Minibinder design against a bacterial alpha/beta fold hydrolase

The target was a bacterial alpha/beta fold hydrolase, possibly one domain of a larger protein.

Target sequence: METRSFIDAHGVEVFSNWWPTGSPTAIVVISHGASEHSGRYDRFAQALNNAGYAVIAIDHRGHGLTSAGADRAIMGAGGGQAVVDDLHELIGEARSSVGADLPVYLFGHSLGSLMALAYLIEHSEGLAGGILCGFAADLDGVADLGALLAGFDTPELRDESAAAILAANNAPFEPARTPYDWLSRDEAEVDLYAADPLCGDAHPLTFGYLIDVFDLVAPLVDRIADITCPVMVIAGGQDPAAGMGEFARIAAAALGRAGVVTDLTIYEDARHELLNEFNRDEVTADILEWLRLR

Starting binder, 88 residues: NRLIFMAERMQAFIDKLMKDADPEIREALDELDEEVEEFKEELEASGKPTPSEPEREEALRLLQKLLKIKQEQFRRKRREEEREERRR

Predicted complex (target, then binder):
């Protein structure tokens, strides 16, 4: 694993972690979720490396090293479109560094799956496939939620912590052991998240971040038919952030109606972080098999 | 005042969730709808263009409560579907 960066069009230094492998057959690019970072994907990246894939994981604007020492996830200039543009620049660098003609797959988890969906709608012609993990939006209600969030789009609130919104996800597990029980049944994995200073309430998402991502996605829902690559959609059946899997079912149905080659799997007992669940080896194996069949 | 618009959108969202609500979820949504209506009336009576800090805190509390009810609704639907599948 090695860390690289580039300066985006808005002057933000965007960091990424790279897992090179000898003679790669494809590239997998990882888009992490809210209040986490690319370093949390090391186990998954090593499994992908062992299967012959080069792996690159972005630290999104306001997250990980890209947060530049801020204590919360601030979006900065350019809004949700800058997130997509940063992914696009990173994918271009991945091709230049690893192999210009290699297939590229985009993996997105949670909020990162919304960013990945936006990227797919604008750029899937250049991709061999997309994977939407823990898909965290009701596509039938994205505009409704965006309208609710717009009430917090003021100079006084935009860069304030939205941790209370994400905290609602823990309600099904009360009385809870931690504020993050909704992430995984595996308590050791939850404790690693809780102890990470770049994760959770130590580095909360802001209202402006949520607003900008939903403003990005809401107008794109009508353009799902622009996606030209296969898409895998996966979620946990006990994941409150994914509507207990219903958001993934809605997304897969929309993709299917639009003519996109789509695969859907709900892991019925799993919570939000499929790659950090008890059945994480099953999830990783299913992703590798999906990739092999491409 | 942006929070008046937000309160109206919350009530529309509650109506959407009501369509599939079981009796316990429906009761929780009815209670929340009443809280939102009272909040909206208080905002209208204040007449101020910019919400106060307590008003912003109340909006966040109501939104969090709405999201918790929505998540419980999805959890109950999933559990019932699993029970029906096992009976088959």
């Amino acid at each position: 694993m090695e860390t690289r960066s580039f300066i985006d069009a808005h002057g933000v230094e965007v960091f990424s972690n790279w897992w090179p492998t000898g003679s790669p057959t494809a590239i997998v690019v990882i888009s992490h979720g809210a209040s986490e970072h690319s370093g949390r994907y090391d186990r998954f990246a090593q499994a992908l490396n062992n299967a012959g894939y080069a792996v690159i994981a972005i630290d999104h604007r306001g997250h990980g090293l890209t947060s530049a020492g801020a204590d919360r996830a601030i979006m900065g200039a350019g809004g949700g479109q800058a997130v997509v543009d940063d992914l696009h620049e990173l994918i271009g660098e991945a091709r230049s560094s690893v192999g210009a003609d290699l297939p590229v797959y985009l993996f997105g988890h949670s909020l990162g799956s919304l960013m990945a969906l936006a990227y797919l709608i604008e750029h899937s012609e250049g991709l061999a496939g997309g994977i939407l993990c823990g898909f965290a939006a009701d596509l039938d209600g994205v505009a409704d939620l965006g309208a609710l969030l717009a009430g917090f789009d003021t100079p006084e609130l935009r860069d304030e912590s939205a941790a209370a919104i994400l905290a609602a996800n823990n309600a099904p597990f009360e009385p809870a052991r931690t504020p993050y029980d909704w992430l995984s049944r595996d308590e050791a994995e939850v404790d690693l998240y809780a102890a990470d200073p770049l994760c959770g309430d130590a580095h909360p998402l802001t209202f402006g971040y949520l607003i900008d991502v939903f403003d990005l996605v809401a107008p794109l829902v009508d353009r799902i038919a622009d996606i030209t690559c296969p898409v895998m959609v996966i979620a946990g059946g006990q994941d409150p952030a994914a509507g207990m899997g219903e958001f993934a079912r809605i997304a897969a149905a929309a993709l299917g109606r639009a003519g996109v080659v789509t695969d859907l799997t709900i892991y019925e007992d799993a919570r939000h972080e499929l790659l950090n669940e008890f059945n994480r080896d099953e999830v990783t194996a299913d992703i590798l098999e999906w990739l092999r069949l491409r | 005042n942006r929070l008046i618009f937000m309160a109206e959108r919350m009530q529309a969202f509650i109506d959407k969730l009501m369509k599939d609500a079981d009796p316990e979820i429906r009761e929780a949504l009815d209670e929340l709808d009443e809280e939102v209506e009272e909040f909206k009336e208080e905002l209208e009576a204040s007449g101020k263009p910019t919400p106060s800090e307590p008003e912003r805190e109340e909006a966040l509390r109501l939104l969090q409560k709405l999201l918790k009810i929505k998540q419980e609704q999805f959890r109950r639907k999933r559990r019932e579907e699993e029970r029906e599948e096992r009976r088959r």

The site combined a nonpolar surface (L148, F152, I165, A168, F207), a neighbouring patch around M244 and F247, and acidic residues such as D144, E246 and E268. The binder met it with helices 1 and 3. Throughout, residues numbered above 88 belong to the target, and all others to the binder. All structures and outcomes here were computed, and none was measured in an experiment.

Step 1. The edit E81R replaced a helix 3 glutamate that had no steady contact with the target. The predicted effect was positive. R81 formed a salt bridge with the target's E246 and packed against R249, despite their shared charge. Offering E246 a positive partner in place of another acid probably explained the gain, and this design became the running best.

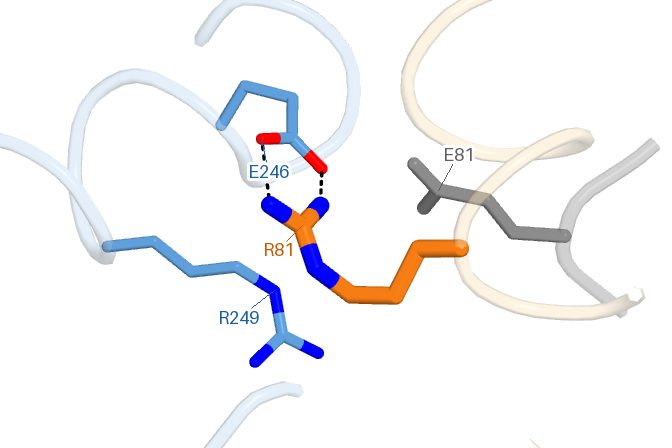
E81R beside the target's E246 and R249, with the old side chain in gray, the new one in orange and target residues in blue. In every panel, a dashed line is a polar contact in that particular model; some don't hold up in repeat predictions, and the text doesn't count them.

Step 2. R56K and F74K were made together in helix 3. R56 had rested against the target's L157, and F74 against G243, E246 and F247. The result was a large predicted loss, and both edits were dropped. The binder could not be placed reliably, so there were no new contacts to read. Exchanging a packed ring for a charged chain was the more drastic change, but its share was not isolated.

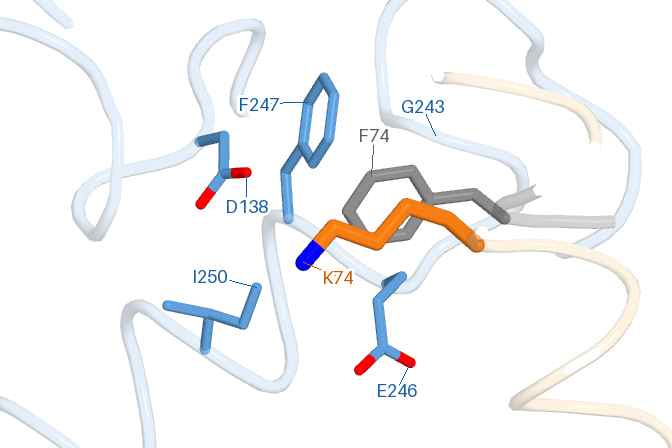
F74K with the target's D138, G243, E246, F247 and I250.

Step 3. K16I, R56I, Q64M and R75I turned polar side chains nonpolar. K16 had bonded to the target's D140 backbone and paired with D144, while Q64 had bonded to the A164 backbone. R56 had touched L157, and R75 had touched M244. The set was predicted to impair binding and was discarded. I16, I56 and M64 all packed against the target, but I75 lost contact. The added packing apparently did not repay the lost hydrogen bonds and salt bridge.

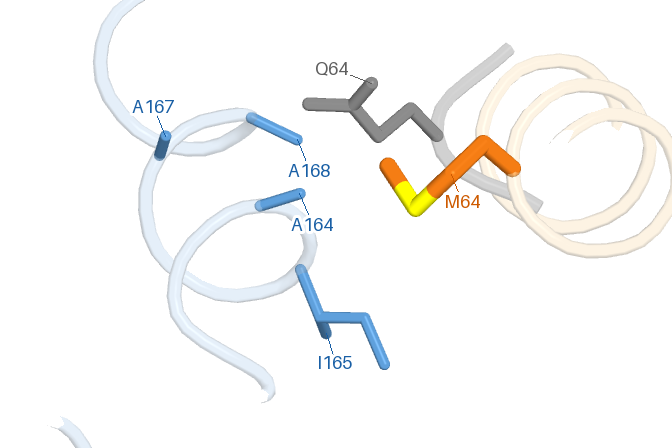
Q64M with the target's A164, I165, A167 and A168.

Step 4. R75I was paired with R81E. R75 had lain against the target's M244, and R81 had bridged to E246. The design was inferior by the score and was set aside. I75 packed on P172 and M244, whereas E81 made no lasting contact. Since R81E undid step 1, the missing salt bridge was the likelier cause.

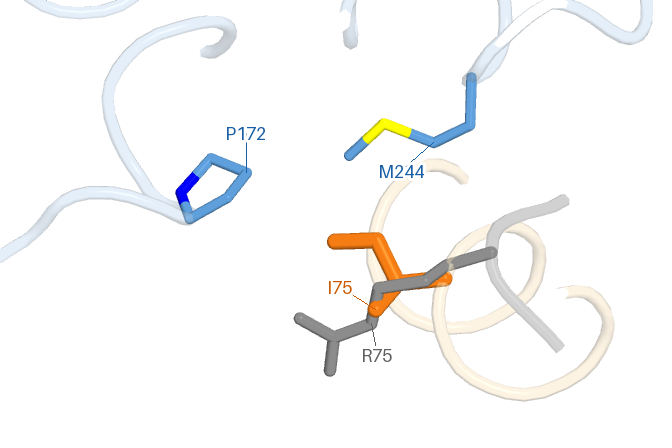
R75I with the target's P172 and M244.

Step 5. F13Y in helix 1 came with K68R in helix 3. F13 had packed against the target's D144 and L148, and K68 against A168 and A171. This gave a predicted gain, and both edits entered the running best. Y13 lay against G141 and D144, and R68 formed a salt bridge with E174. A hydroxyl may have suited that polar edge, and arginine's reach the nearby acid, but neither edit was tested alone.

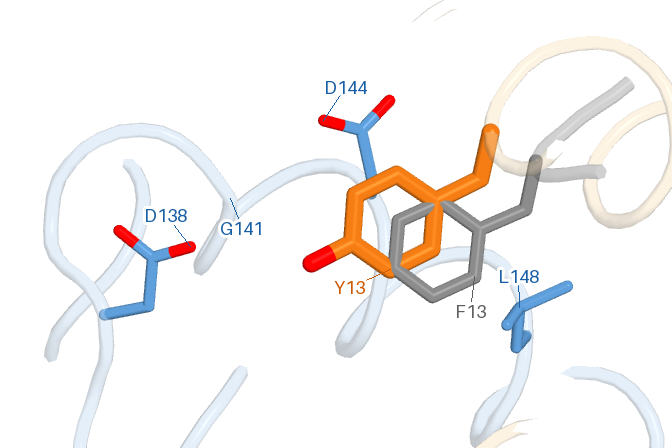
F13Y with the target's D138, G141, D144 and L148.

Step 6. The edits were L60T, L66P, K70R and E82M. L60 had packed against the target's F152, I165 and F207, and L66 had grazed L148. K70 had touched F247 and paired with D138, while E82 had sat near the like-charged E268. The predicted effect was strongly negative, and none was kept. R70 preserved the salt bridge, T60 made only faint contact, and P66 and M82 made no steady contact. Proline lacks the backbone NH that a helix needs, so distortion of helix 3 was a plausible contributor.

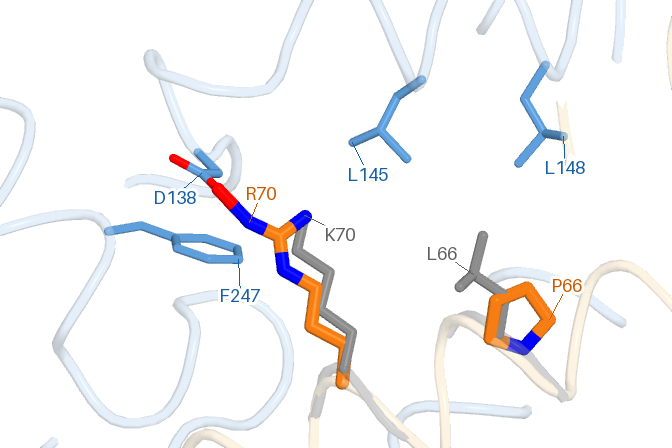
K70R and L66P with the target's D138, L145, L148 and F247.

Step 7. L67A shortened a leucine that had only brushed the target's I165 and A168. It produced a predicted loss, so leucine stayed. A67 still grazed A168, while the binder's Y13 lost its packing on G141 and K70 its packing on D138. Such light contacts explained little, though the leucine may have helped hold the binder's shape.

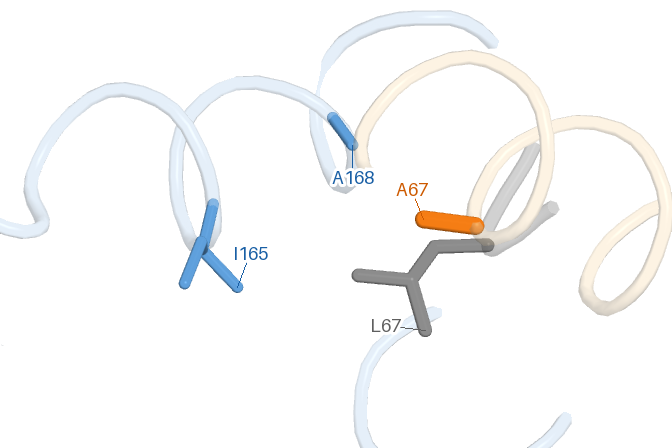
L67A with the target's I165 and A168.

Step 8. M10I, K16M, L60K and Q71H were combined. M10 had packed on the target's L148, K16 had bonded to D140 and D144, and L60 had lain against F152, I165 and F207. Q71 had hydrogen-bonded to N169 and the A168 backbone. The design was far inferior by the score and was rejected. H71 still bonded to N169 and K60 found E160, but I10 and M16 were left with marginal contact. A loosened helix 1 and a charge beside aromatic rings could both have contributed.

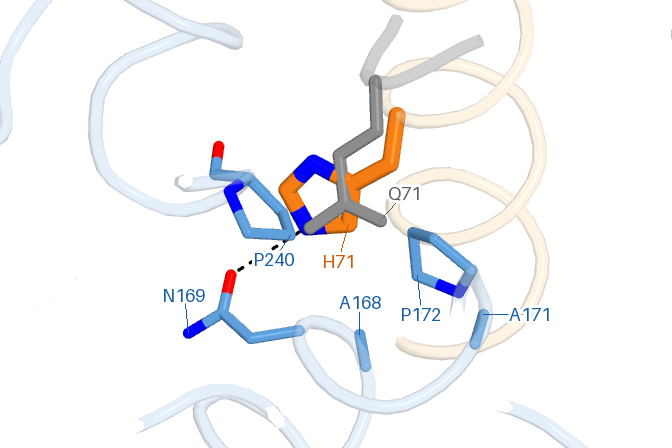
Q71H with the target's A168, N169, A171, P172 and P240.

Step 9. R81K altered the residue that paired with the target's E246 and leaned on R249. The prediction was essentially unchanged, and the running best kept arginine. K81 held the salt bridge but no longer met R249. Together with step 1, this suggested that positive charge mattered more here than the particular side chain.

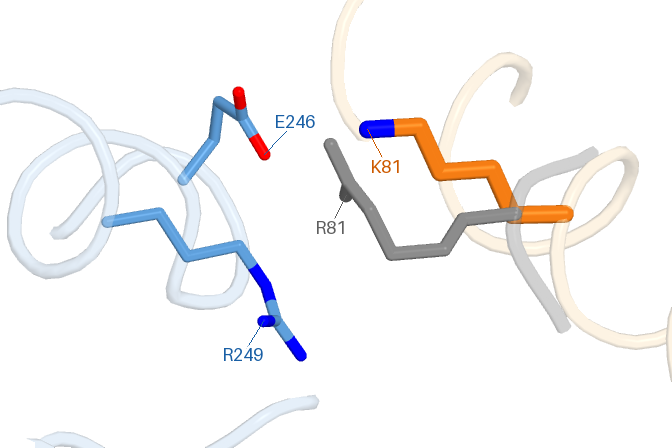
R81K with the target's E246 and R249.

Step 10. The edits were R2P, L60A, K70R and R78K. R2 had bonded to the target's backbone at A150 and D153, L60 had packed on F152, I165 and F207, and K70 had paired with D138. R78 had bridged to E268 and bonded to the backbone at G237 and E268. The predicted effect was about neutral, and the set was not adopted. P2 packed on T154, E156 and L157, while A60 and R70 made only light contact. K78 kept the E268 bridge and bonded to the G237 and M244 backbones. Gains and losses may have cancelled.

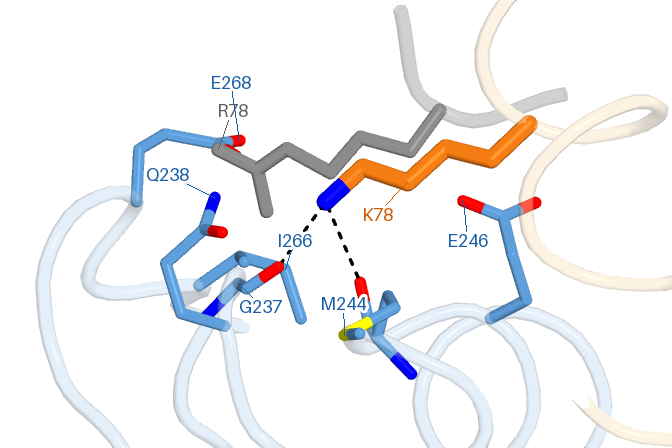
R78K with the target's G237, Q238, M244, E246, I266 and E268.

Step 11. L3A, R56E, Q64M and F74L were made at once. L3 had touched the target's G151, R56 had touched L157, Q64 had bonded to the A164 backbone, and F74 had packed on G243, E246 and F247. A large predicted loss followed, and the edits were discarded. The binder shifted, leaving L74 skimming D138, D140 and G141. A3 lost contact, M64 packed on I165 and A168, and E56 sat near the acidic E160. Repulsion there and the loss of the ring may have combined to unseat the binder.

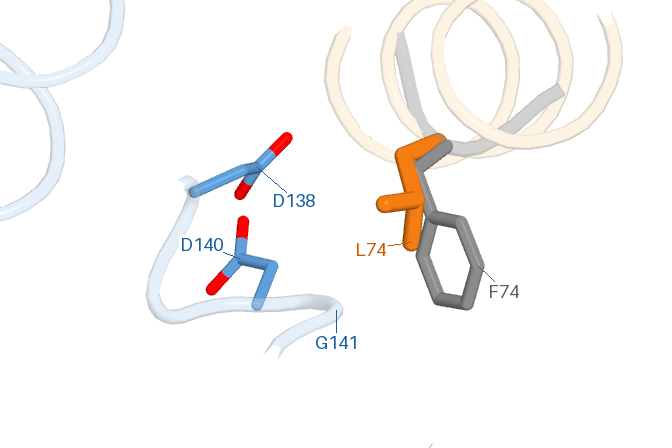
F74L with the target's D138, D140 and G141, the old binder laid onto the new pose.

Step 12. F74L was then tried alone, changing the ring that lay against the target's G243, E246 and F247. It was predicted to impair binding, so phenylalanine remained. L74 reached the same residues, which suggested that a broad aromatic face fitted this patch better than a smaller, branched chain. The loss was milder than in step 11, implying that the other edits there had added to it.

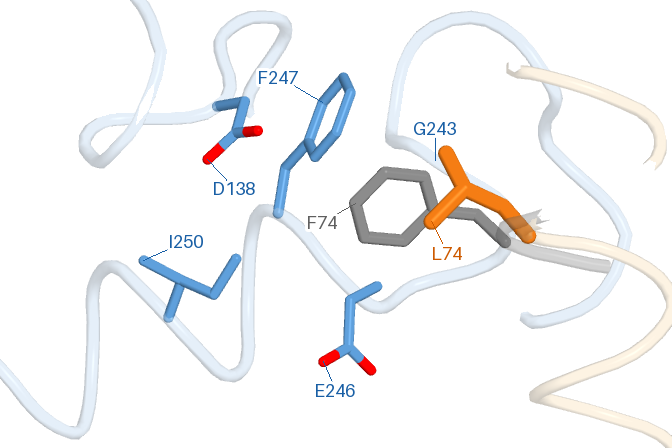
F74L with the target's D138, G243, E246, F247 and I250.

Step 13. K70I replaced the lysine that paired with the target's D138 and touched F247. There was no clear predicted change, and the running best stood. I70 made no steady contact, and the bridge from the binder's R68 to E174 also disappeared. Neither salt bridge appeared essential in this design.

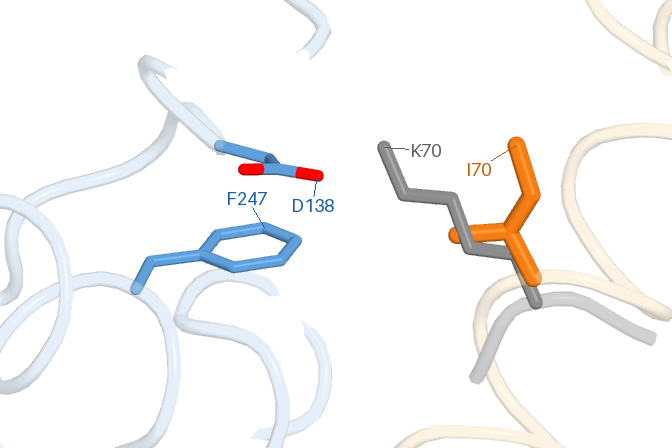
K70I with the target's D138 and F247.

Step 14. Y13R accompanied R78D. Y13 had packed on the target's G141 and D144, and R78 had bridged to E268 while touching G237 and M244. The predicted effect was negative, and neither edit was retained. R13 gained a salt bridge with D138, but D78 placed a negative charge beside E268. Turning attraction into repulsion was a likely cause, although losing the tyrosine ring may also have counted.

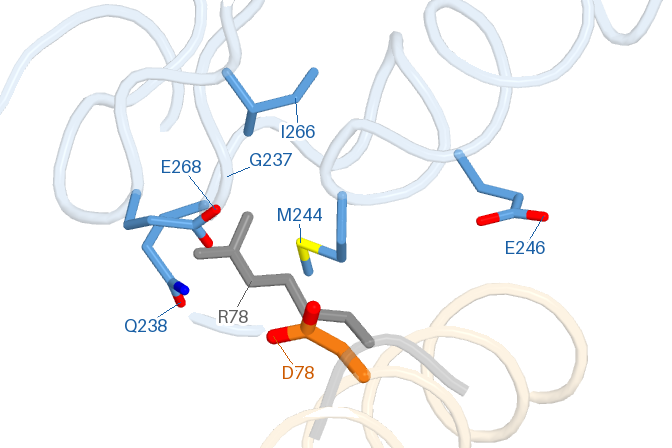
R78D with the target's G237, Q238, M244, E246, I266 and E268.

Step 15. K16V and L60A changed helices 1 and 3. K16 had bonded to the target's D140 backbone and D144, and L60 had packed on F152, I165 and F207. The pair was predicted to impair binding severely and was dropped. No dependable placement of the binder emerged. Because L60A had been tolerated in step 10, suspicion fell on K16V or on weakening both helices' contacts at once.

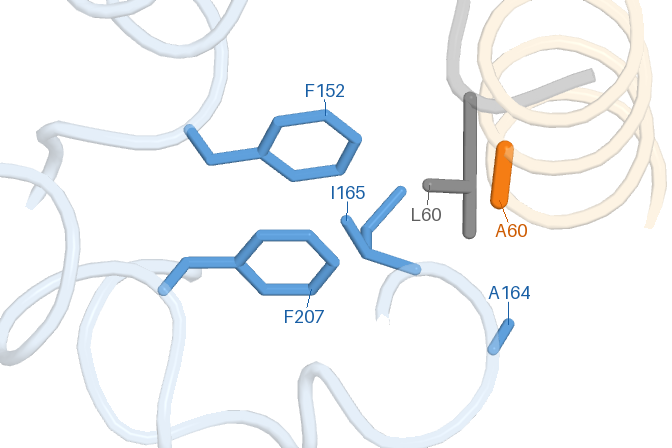
L60A with the target's F152, A164, I165 and F207.

Step 16. E42A in helix 2 joined L60A, K70R and R78K. E42 had no steady target contact, while L60 had packed on the target's F152, I165 and F207, K70 had paired with D138, and R78 with E268. The design was superior by the score and became the running best, with all four edits. K78 kept the E268 bridge and added packing on E246, R70 rested on F247, A60 made slight contact, and A42 stayed off the interface. This differed from step 10 only in keeping R2 and adding E42A. The backbone bonds of R2 or alanine's helix-forming tendency may have helped, but the contacts did not settle which.

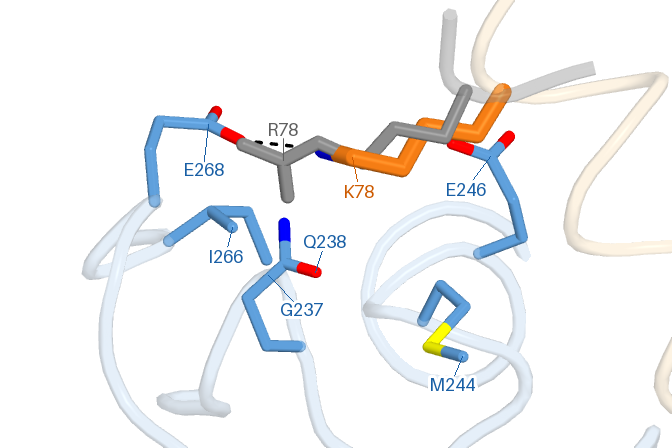
R78K with the target's G237, Q238, M244, E246, I266 and E268.

Step 17. F74M was paired with R81L. F74 now packed against the target's D138, G243, E246, F247 and I250, and R81 bridged to E246. The outcome was a large predicted loss, and the running best was unchanged. M74 touched only F247, and L81 had no steady partner. Giving up both the ring and the positive charge probably loosened this end of helix 3.

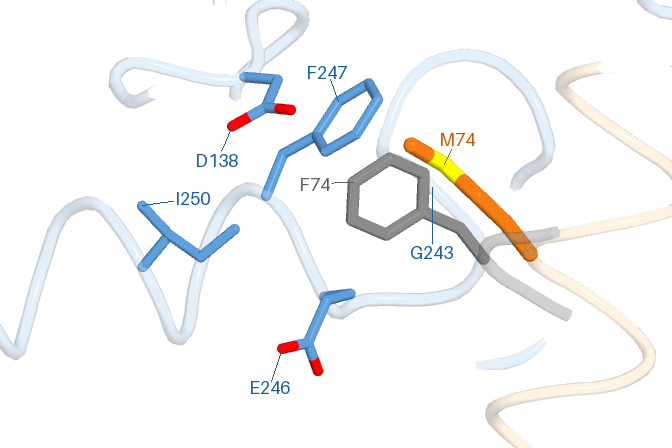
F74M with the target's D138, G243, E246, F247 and I250.

The best design overall came from step 16 and carried F13Y, E42A, L60A, K68R, K70R, R78K and E81R. It showed a large predicted gain over the start, and its interface was modelled with confidence.

Final binder: NRLIFMAERMQAYIDKLMKDADPEIREALDELDEEVEEFKEALEASGKPTPSEPEREEAARLLQKLLRIRQEQFRRKKREREREERRR

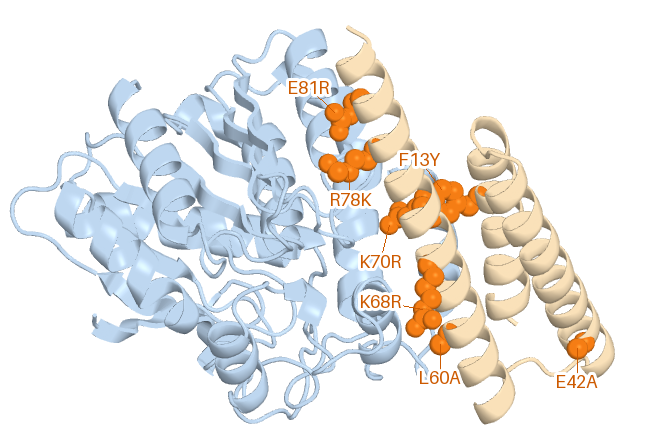
The whole final complex, with the target in pale blue, the binder in pale orange and side chains that differ from the start as orange spheres.

The predictions favored a helix 3 with phenylalanine at binder position 74, against the target's G243, E246, F247 and I250, and arginine or lysine at 81, facing E246. Single edits supported both choices, as they did leucine over alanine at 67. Combined edits suggested a positive residue at 78, facing E268, and lysine at 16, beside D140 and D144; every design that replaced K16 was predicted to bind less well. Y13 and R68 were favored as a pair.

In the final model, the binder's M6, M10 and L63 covered the nonpolar surface around the target's L148 and F152, while R2, Q64 and Q71 bonded to the target's backbone. Position 70 did not appear to need its charge, and position 60 accepted alanine in designs that kept K16. The predictions argued against replacing the ring at 74 and, less directly, against acids at 56, 78 or 81, proline within helix 3, and trading the polar contacts of K16 and Q64 for nonpolar packing.